# Mutating a minibinder against a Ligilactobacillus LXG domain-containing protein

The target was an LXG domain-containing protein from Ligilactobacillus.

Target sequence: MPFFAIIKDIKILNEVKKMNEEQLIQRIQYQSQLQVTELQEVLNKLNGLSTLLNKAMKNGVVVNKQAYNEFADKYNDLVRSVDGDLQRAKIKQAKNMDLLKKD

Starting binder sequence: MKIDNFISEKKLSQIKKALVEFIEEIIEAIVDGKDKKKVKKAKKKVLKAIKKAKKEVGDESVDVLDSIEKGVEELDKGLD

Structure prediction before any mutation:
């Protein structure tokens, strides 16, 4: 190869290296933002669950059946937002307070 | 770096799974009138998973994880 062609190849390699580094940085930034967003969604669901449970419970006893049923529904929503296999298993295990009451 | 991101995503999945299990134990304690000891054990597992994840994530994620820990404590108090 001519000397001039070798110099062009070195410049091209440096540009490819820089482009890969920029792509890698952007990829890391995107993944970090997805992680923060996912954690924020978990936090929002957890806060909703806590609010409903605090409304539903007093002294270890359910005192607000509707709030408990909303809590159970939001738990099922949380299961659906997690791995699909886990979601299917947990929906079957979730219980409704109405099923526990006879009267 | 891909390995670091993969580890972070794995830690997030571990936290989500541990949270689902913790809330399931809360539901079981209410429904069956049983064993708050299992609820406390599952809570400890969630908090341990969050602590491990904090070591591997950026500052913004640490702040959100701190808030999730507080939410876990509030759920536990709500059972009382």
């Amino acid at each position: 190869m001519p000397f001039f062609a070798i110099i062009k190849d070195i410049k091209i390699l440096n540009e490819v290296k820089k482009m890969n580094e920029e792509q890698l940085i952007q990829r890391i930034q995107y993944q970090s933002q997805l992680q923060v967003t996912e954690l924020q969604e978990v936090l929002n669901k957890l806060n909703g669950l806590s609010t409903l449970l605090n409304k539903a419970m007093k002294n270890g006893v359910v005192v607000n059946k509707q709030a408990y049923n909303e809590f159970a529904d939001k738990y099922n929503d949380l299961v659906r937002s997690v791995d699909g296999d886990l979601q299917r298993a947990k929906i079957k295990q979730a219980k409704n307070m109405d099923l526990l009451k006879k009267d | 770096m891909k390995i670091d991101n993969f580890i972070s995503e794995k830690k997030l999945s571990q936290i989500k799974k541990a949270l689902v299990e913790f809330i399931e134990e809360i539901i079981e304690a209410i429904v069956d009138g049983k064993d708050k000891k299992k609820v406390k054990k599952a809570k400890k597992k969630v908090l341990k998973a969050i602590k491990k994840a904090k070591k591997e994530v950026g500052d913004e994620s640490v702040d959100v994880l701190d808030s999730i820990e507080k939410g876990v404590e509030e759920l536990d108090k709500g059972l009382d």

All structures and binding outcomes here were predicted by computation, and none was measured.

## I3N + D4L

With I3N + D4L, predicted affinity matched that of the parent sequence (the best design so far, here the starting binder), which stayed in place. Neither position in the binder's N-terminal loop had held a steady target contact. Asn3 still had none, while Leu4 settled against target Ile28. Binder Leu12 lost target Leu39, however, so the new hydrophobic contact may have been offset.

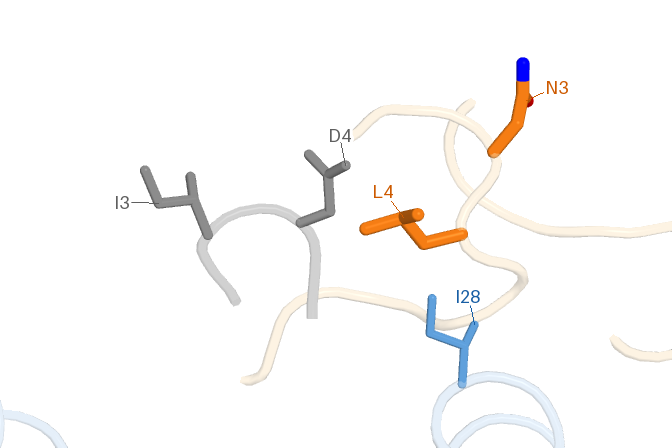
D4L and I3N near target Ile28, with the old binder laid onto the new pose, old side chains gray, new ones orange and target residues blue. Throughout, dashed lines are the polar contacts of just the one model drawn; the discussion ignores those that don't recur across predictions.

## L12F + L19I

L12F + L19I left predicted affinity about the same and was not kept. In the binder's first helix, Phe12 retained leucine's contact with target Leu39 and also reached Glu38, while Ile19 firmed up a marginal contact with target Leu46. Packing was lost elsewhere, including binder Val20 against target Val79, suggesting that contacts had been redistributed with little net gain.

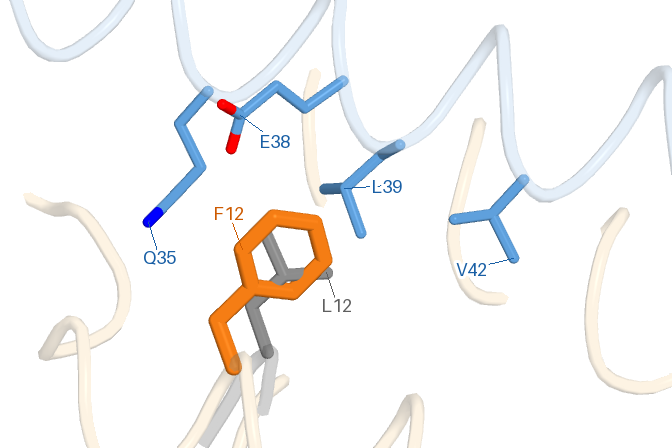
L12F with target Gln35, Glu38, Leu39 and Val42.

## K2Q + K17M

Predicted affinity was essentially unchanged by K2Q + K17M, so the parent sequence stood. Neither binder lysine had engaged the target steadily. Gln2 only grazed target Ile28, while Met17, in the first helix, lay against target Leu86. Methionine suits a leucine neighbor, but this pairing brought no evident benefit.

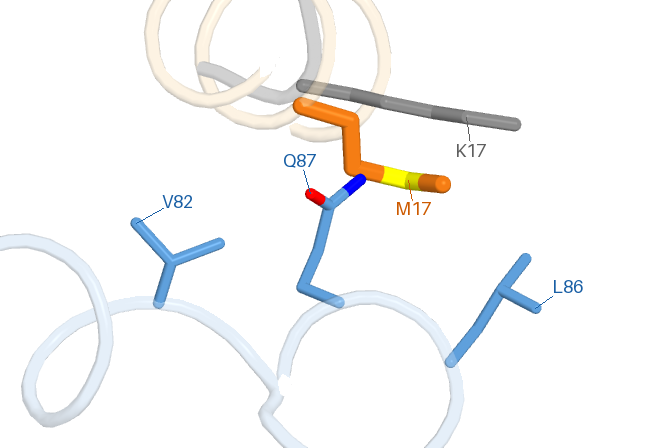
K17M with target Val82, Leu86 and Gln87.

## V20M + V64N

The V20M + V64N candidate had lower predicted affinity and was dropped. Binder Val20 had nestled among target Tyr75, Leu78, Val79 and Val82, whereas the longer methionine held only the valines. In the binder's third helix, Val64 had covered target Leu39, Gln40 and Leu43, but polar Asn64 retained only Leu39. Both mutations thinned the hydrophobic packing, and either could have caused the decline.

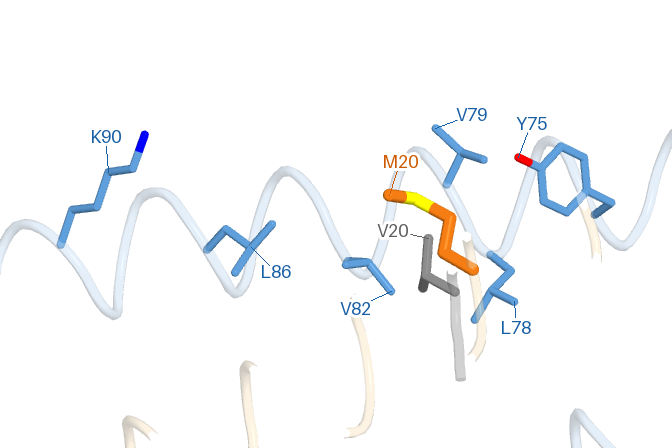
V20M with target Tyr75, Leu78, Val79, Val82, Leu86 and Lys90.

## V57T + I68A

V57T + I68A gave much lower predicted affinity and was discarded. The binder could no longer be placed reliably on the target, so new contacts could not be read. Its loop residue Val57 had made no steady contact, whereas Ile68, in the third helix, had rested on target Val42, Leu43 and Leu46. Shrinking it to alanine probably removed a hydrophobic anchor, although that mutation was not tested alone.

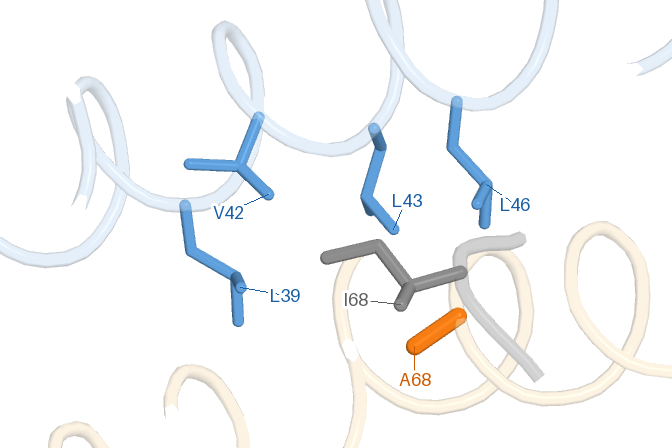
I68A with target Leu39, Val42, Leu43 and Leu46.

## E24H + L79V

Little happened to predicted affinity with E24H + L79V, and the parent sequence remained. Binder position 24, in the first helix, traded target Tyr75 for Lys92. Near the binder's C-terminus, Val79 skimmed target Leu53, Met57 and Gly60 just as leucine had. Neither original side chain appeared essential.

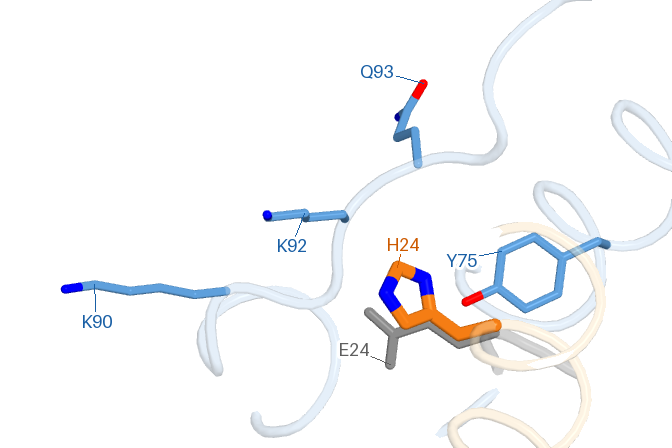
E24H with target Tyr75, Lys90, Lys92 and Gln93.

## F6V + G71Q

Predicted affinity was higher with F6V + G71Q, and this candidate became the parent sequence. In the binder's N-terminal loop, Phe6 had lacked a steady partner, but the smaller valine fitted against target Gln31 and Ser32. In the third helix, Gly71 had scarcely reached target Leu46. Glutamine lay along Leu46 and Asn47 and hydrogen-bonded to Ser50.

Glutamine's methylene groups and amide tip suit such a mixed nonpolar and polar surface, though both mutations added contacts and the credit could not be divided.

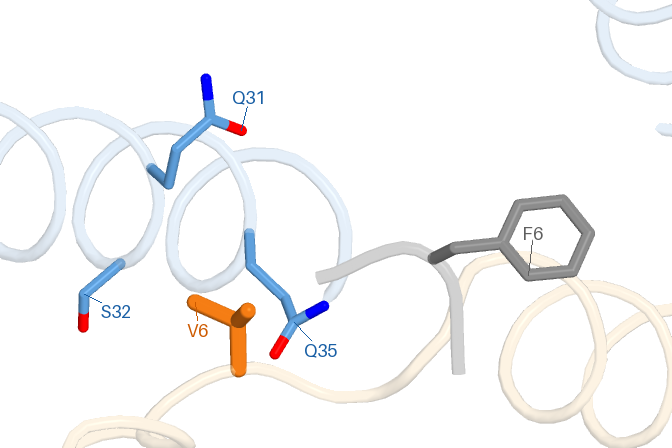
F6V with target Gln31, Ser32 and Gln35, the old binder laid onto the new pose.

## V31E + V57A

V31E + V57A raised predicted affinity, and both mutations were carried forward. Binder Val31, near the end of the first helix, had only brushed target Tyr68. Glutamate packed against that tyrosine and hydrogen-bonded to it, as a carboxylate can with a phenolic hydroxyl. Binder Ala57 gave up valine's faint contact with target Gln35. The new bond offered the more direct explanation, but an effect of the smaller loop residue could not be excluded.

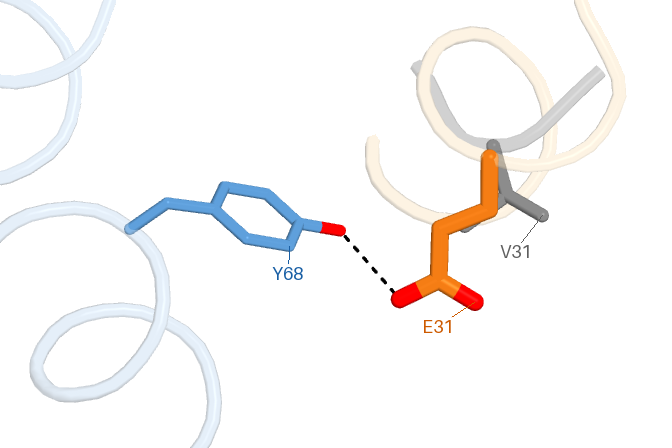
V31E with target Tyr68.

## I27V + D80N

The I27V + D80N candidate was level with the parent sequence in predicted affinity and was set aside. Binder Ile27, in the first helix, had leaned on target Phe71 and Tyr75. The shorter valine only grazed these rings and Tyr68, at no apparent cost. Binder Asn80 preserved the hydrogen bond to target Gly60, understandably, since it joined backbone to backbone.

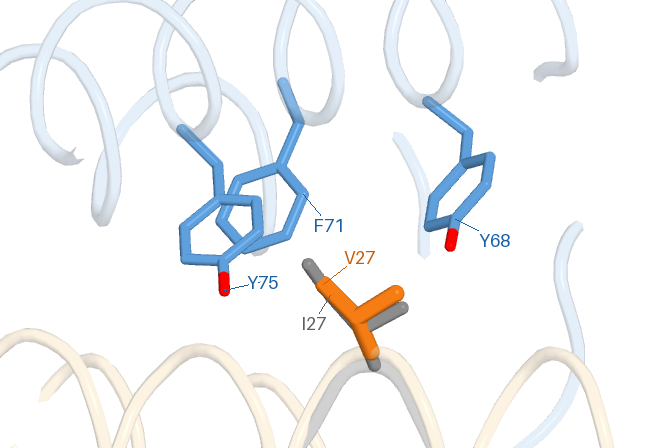
I27V with target Tyr68, Phe71 and Tyr75.

## V20R + G78Y

Predicted affinity came out lower for V20R + G78Y, which was not retained. Binder Arg20 formed a salt bridge with target Asp83 but lost valine's packing on Leu78 and Val82. In the third helix, Tyr78 turned glycine's slight contacts with target Leu53, Asn54 and Met57 into firm ones and hydrogen-bonded to Ser50. Nearby binder Leu75, however, came away from target Leu49 and Leu53. The new interactions apparently did not repay the lost hydrophobic packing.

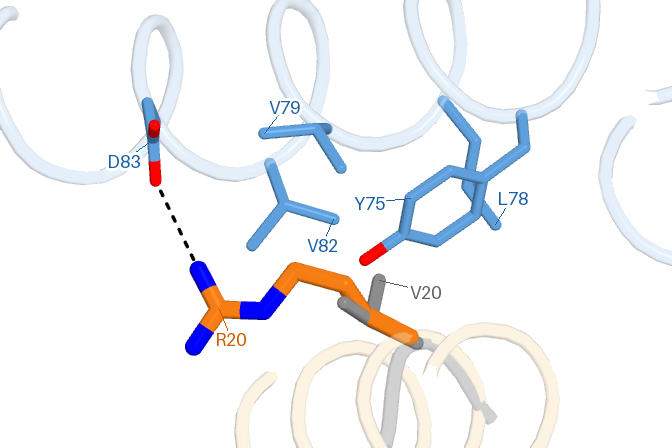
V20R with target Tyr75, Leu78, Val79, Val82 and Asp83.

## E24K + V64I

E24K + V64I made no appreciable difference to predicted affinity and was not adopted. Binder Lys24 had only a light contact with target Tyr75, and the charge reversal seemed tolerated. Binder Ile64 kept target Leu39 and Leu43 and added Val36. Unlike the earlier asparagine, it preserved the branched, nonpolar character that this leucine-rich surface appeared to favor.

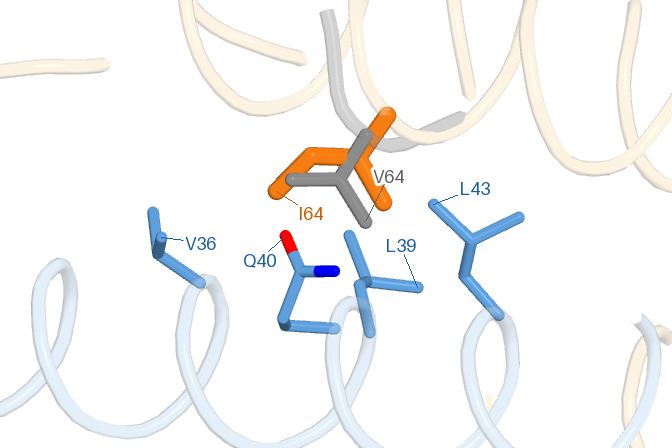
V64I with target Val36, Leu39, Gln40 and Leu43.

## I7N + Q71H

With I7N + Q71H, predicted affinity was far lower, and the parent sequence was kept. Binder Ile7 had made a backbone hydrogen bond to target Gln35, which vanished with asparagine, perhaps because the loop shifted. Binder His71 touched target Leu43 and Leu46 but lacked glutamine's contact with Asn47 and bond to Ser50. The salt bridge from binder Lys16 to target Asp85 also disappeared. With polar links lost in separate regions, neither mutation could be singled out.

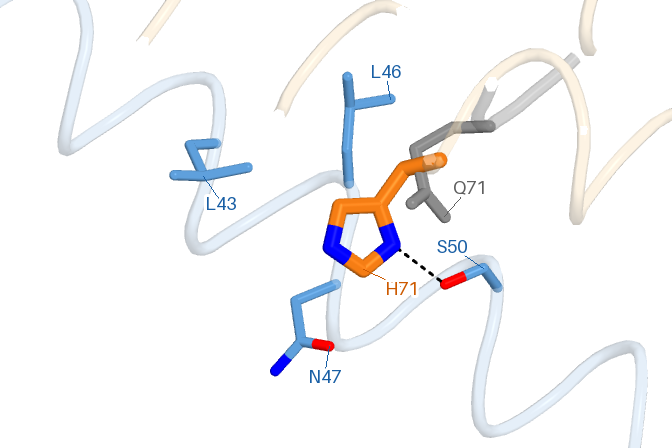
Q71H with target Leu43, Leu46, Asn47 and Ser50.

## K16R + I23Y

K16R + I23Y lowered predicted affinity sharply and was rejected. In the first helix, binder Lys16 had formed salt bridges with both target Glu38 and Asp85. Arginine kept only the one to Glu38. Binder Tyr23 left isoleucine's partner, target Phe71, and contacted Leu46, Leu49 and Leu78 as well as Tyr75. Its bulk may have disturbed the helix's seating, since binder Leu12 and Lys17 also lost target Leu39 and Leu86, respectively, though arginine could have caused that.

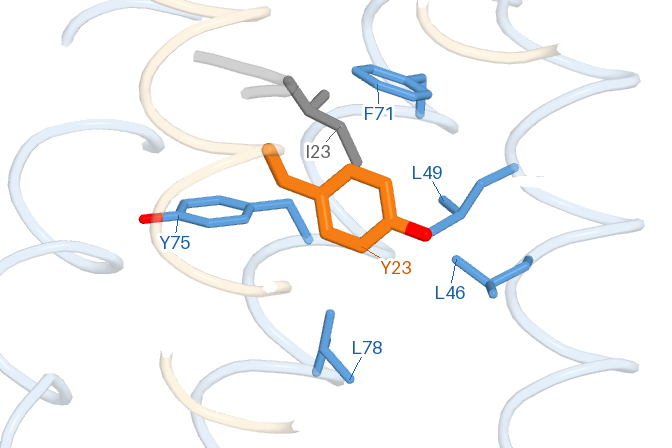
I23Y with target Leu46, Leu49, Phe71, Tyr75 and Leu78.

## S13V + E24Q

Predicted affinity held steady with S13V + E24Q, leaving the parent sequence in place. Binder Val13, in the first helix, barely reached target Leu86, like serine before it. Binder Gln24 maintained the packing on target Tyr75 and added a hydrogen bond to it. That bond may have been worth little because water competes for exposed polar groups.

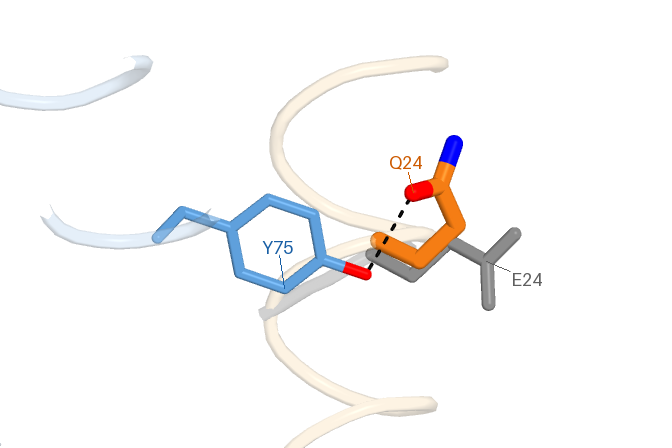
E24Q with target Tyr75.

## K16R + I27L

For K16R + I27L, predicted affinity was lower, and the candidate was dropped. Binder Arg16 kept target Val82 but made neither of lysine's salt bridges. Binder Leu27 added target Tyr68 and Ala72 to Phe71 and Tyr75, while binder Glu31 lost its packing on Tyr68. Both Arg16 candidates had now lost the Asp85 bridge and the Leu39 and Leu86 contacts of binder Leu12 and Lys17. This implicated arginine despite its conserved charge, although it was never tested alone.

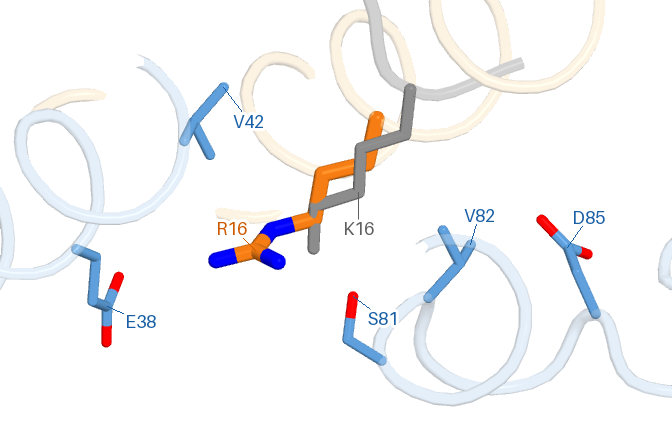
K16R with target Glu38, Val42, Ser81, Val82 and Asp85.

## I23V + D80N

I23V + D80N produced no clear change in predicted affinity and was not carried forward. Binder Val23 still met target Phe71 and Tyr75, and binder Asn80 again kept the backbone bond to target Gly60. Set beside the tyrosine candidate, this suggested that position 23 accepted a smaller aliphatic side chain more readily than a bulky ring.

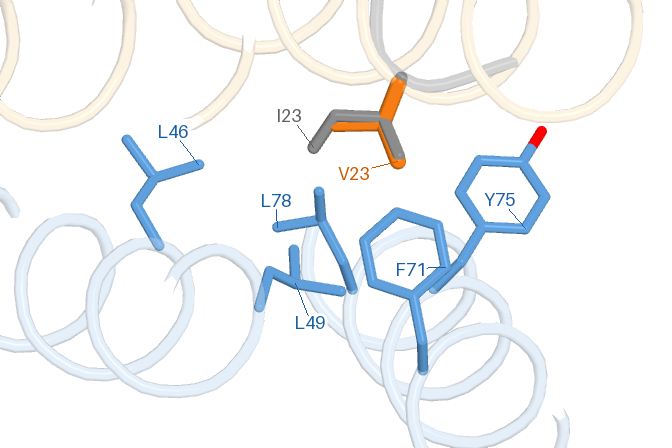
I23V with target Leu46, Leu49, Phe71, Tyr75 and Leu78.

## E24I + I27M

The pair E24I + I27M had lower predicted affinity and was discarded. Binder Ile24 still contacted target Tyr75, and Met27 added target Ala72 to Phe71 and Tyr75. However, binder Val20 lost target Tyr75 and Leu78. Because position 24 had tolerated varied residues, methionine was the likelier cause. Like Leu27, it extended to Ala72 and may have nudged the first helix out of position.

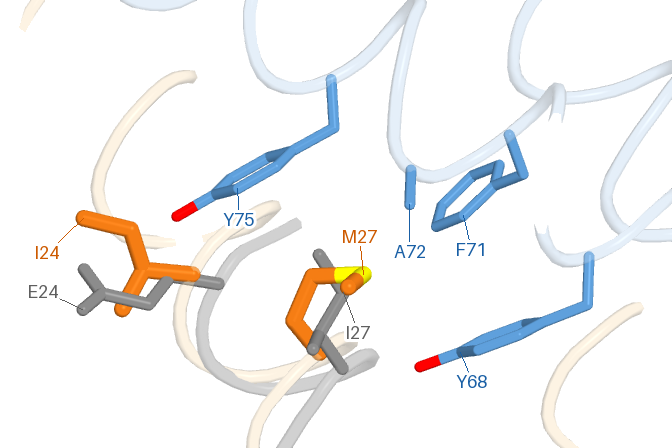
I27M and E24I with target Tyr68, Phe71, Ala72 and Tyr75.

## The final design

The best design overall carried F6V + V31E + V57A + G71Q. Its predicted affinity was higher than the starting binder's, and its interface was modelled with confidence.

Final binder sequence: MKIDNVISEKKLSQIKKALVEFIEEIIEAIEDGKDKKKVKKAKKKVLKAIKKAKKEAGDESVDVLDSIEKQVEELDKGLD

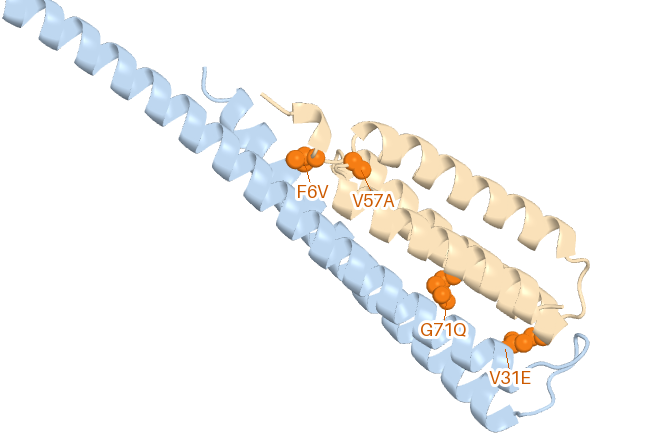
The final complex, with the target pale blue, the binder pale orange and side chains that differ from the start as orange spheres.

## What this target wanted from a binder

The predictions favored aliphatic side chains along two binder helices. In the first, Val20 fitted target Tyr75, Leu78, Val79 and Val82, while isoleucine or valine at 23 and 27 faced target Phe71 and Tyr75. In the third, valine or isoleucine at 64, Ile68 and Leu75 covered the target's hydrophobic stripe from Leu39 to Leu53.

Around this core, they favored polar residues with specific partners: binder Lys16 between target Glu38 and Asp85, Gln71 at target Ser50, and Glu31 at target Tyr68. In the binder's loops, Val6 lay against target Ser32, and the backbones of Ile7 and Asp80 bonded to target Gln35 and Gly60, respectively.

With the caveat that mutations always came in pairs, the predictions argued against long side chains at binder position 20, tyrosine at 23, leucine or methionine at 27, asparagine at 7 or 64, alanine at 68, arginine at 16 and histidine at 71. Added contacts tended not to raise predicted affinity when existing packing or salt bridges gave way.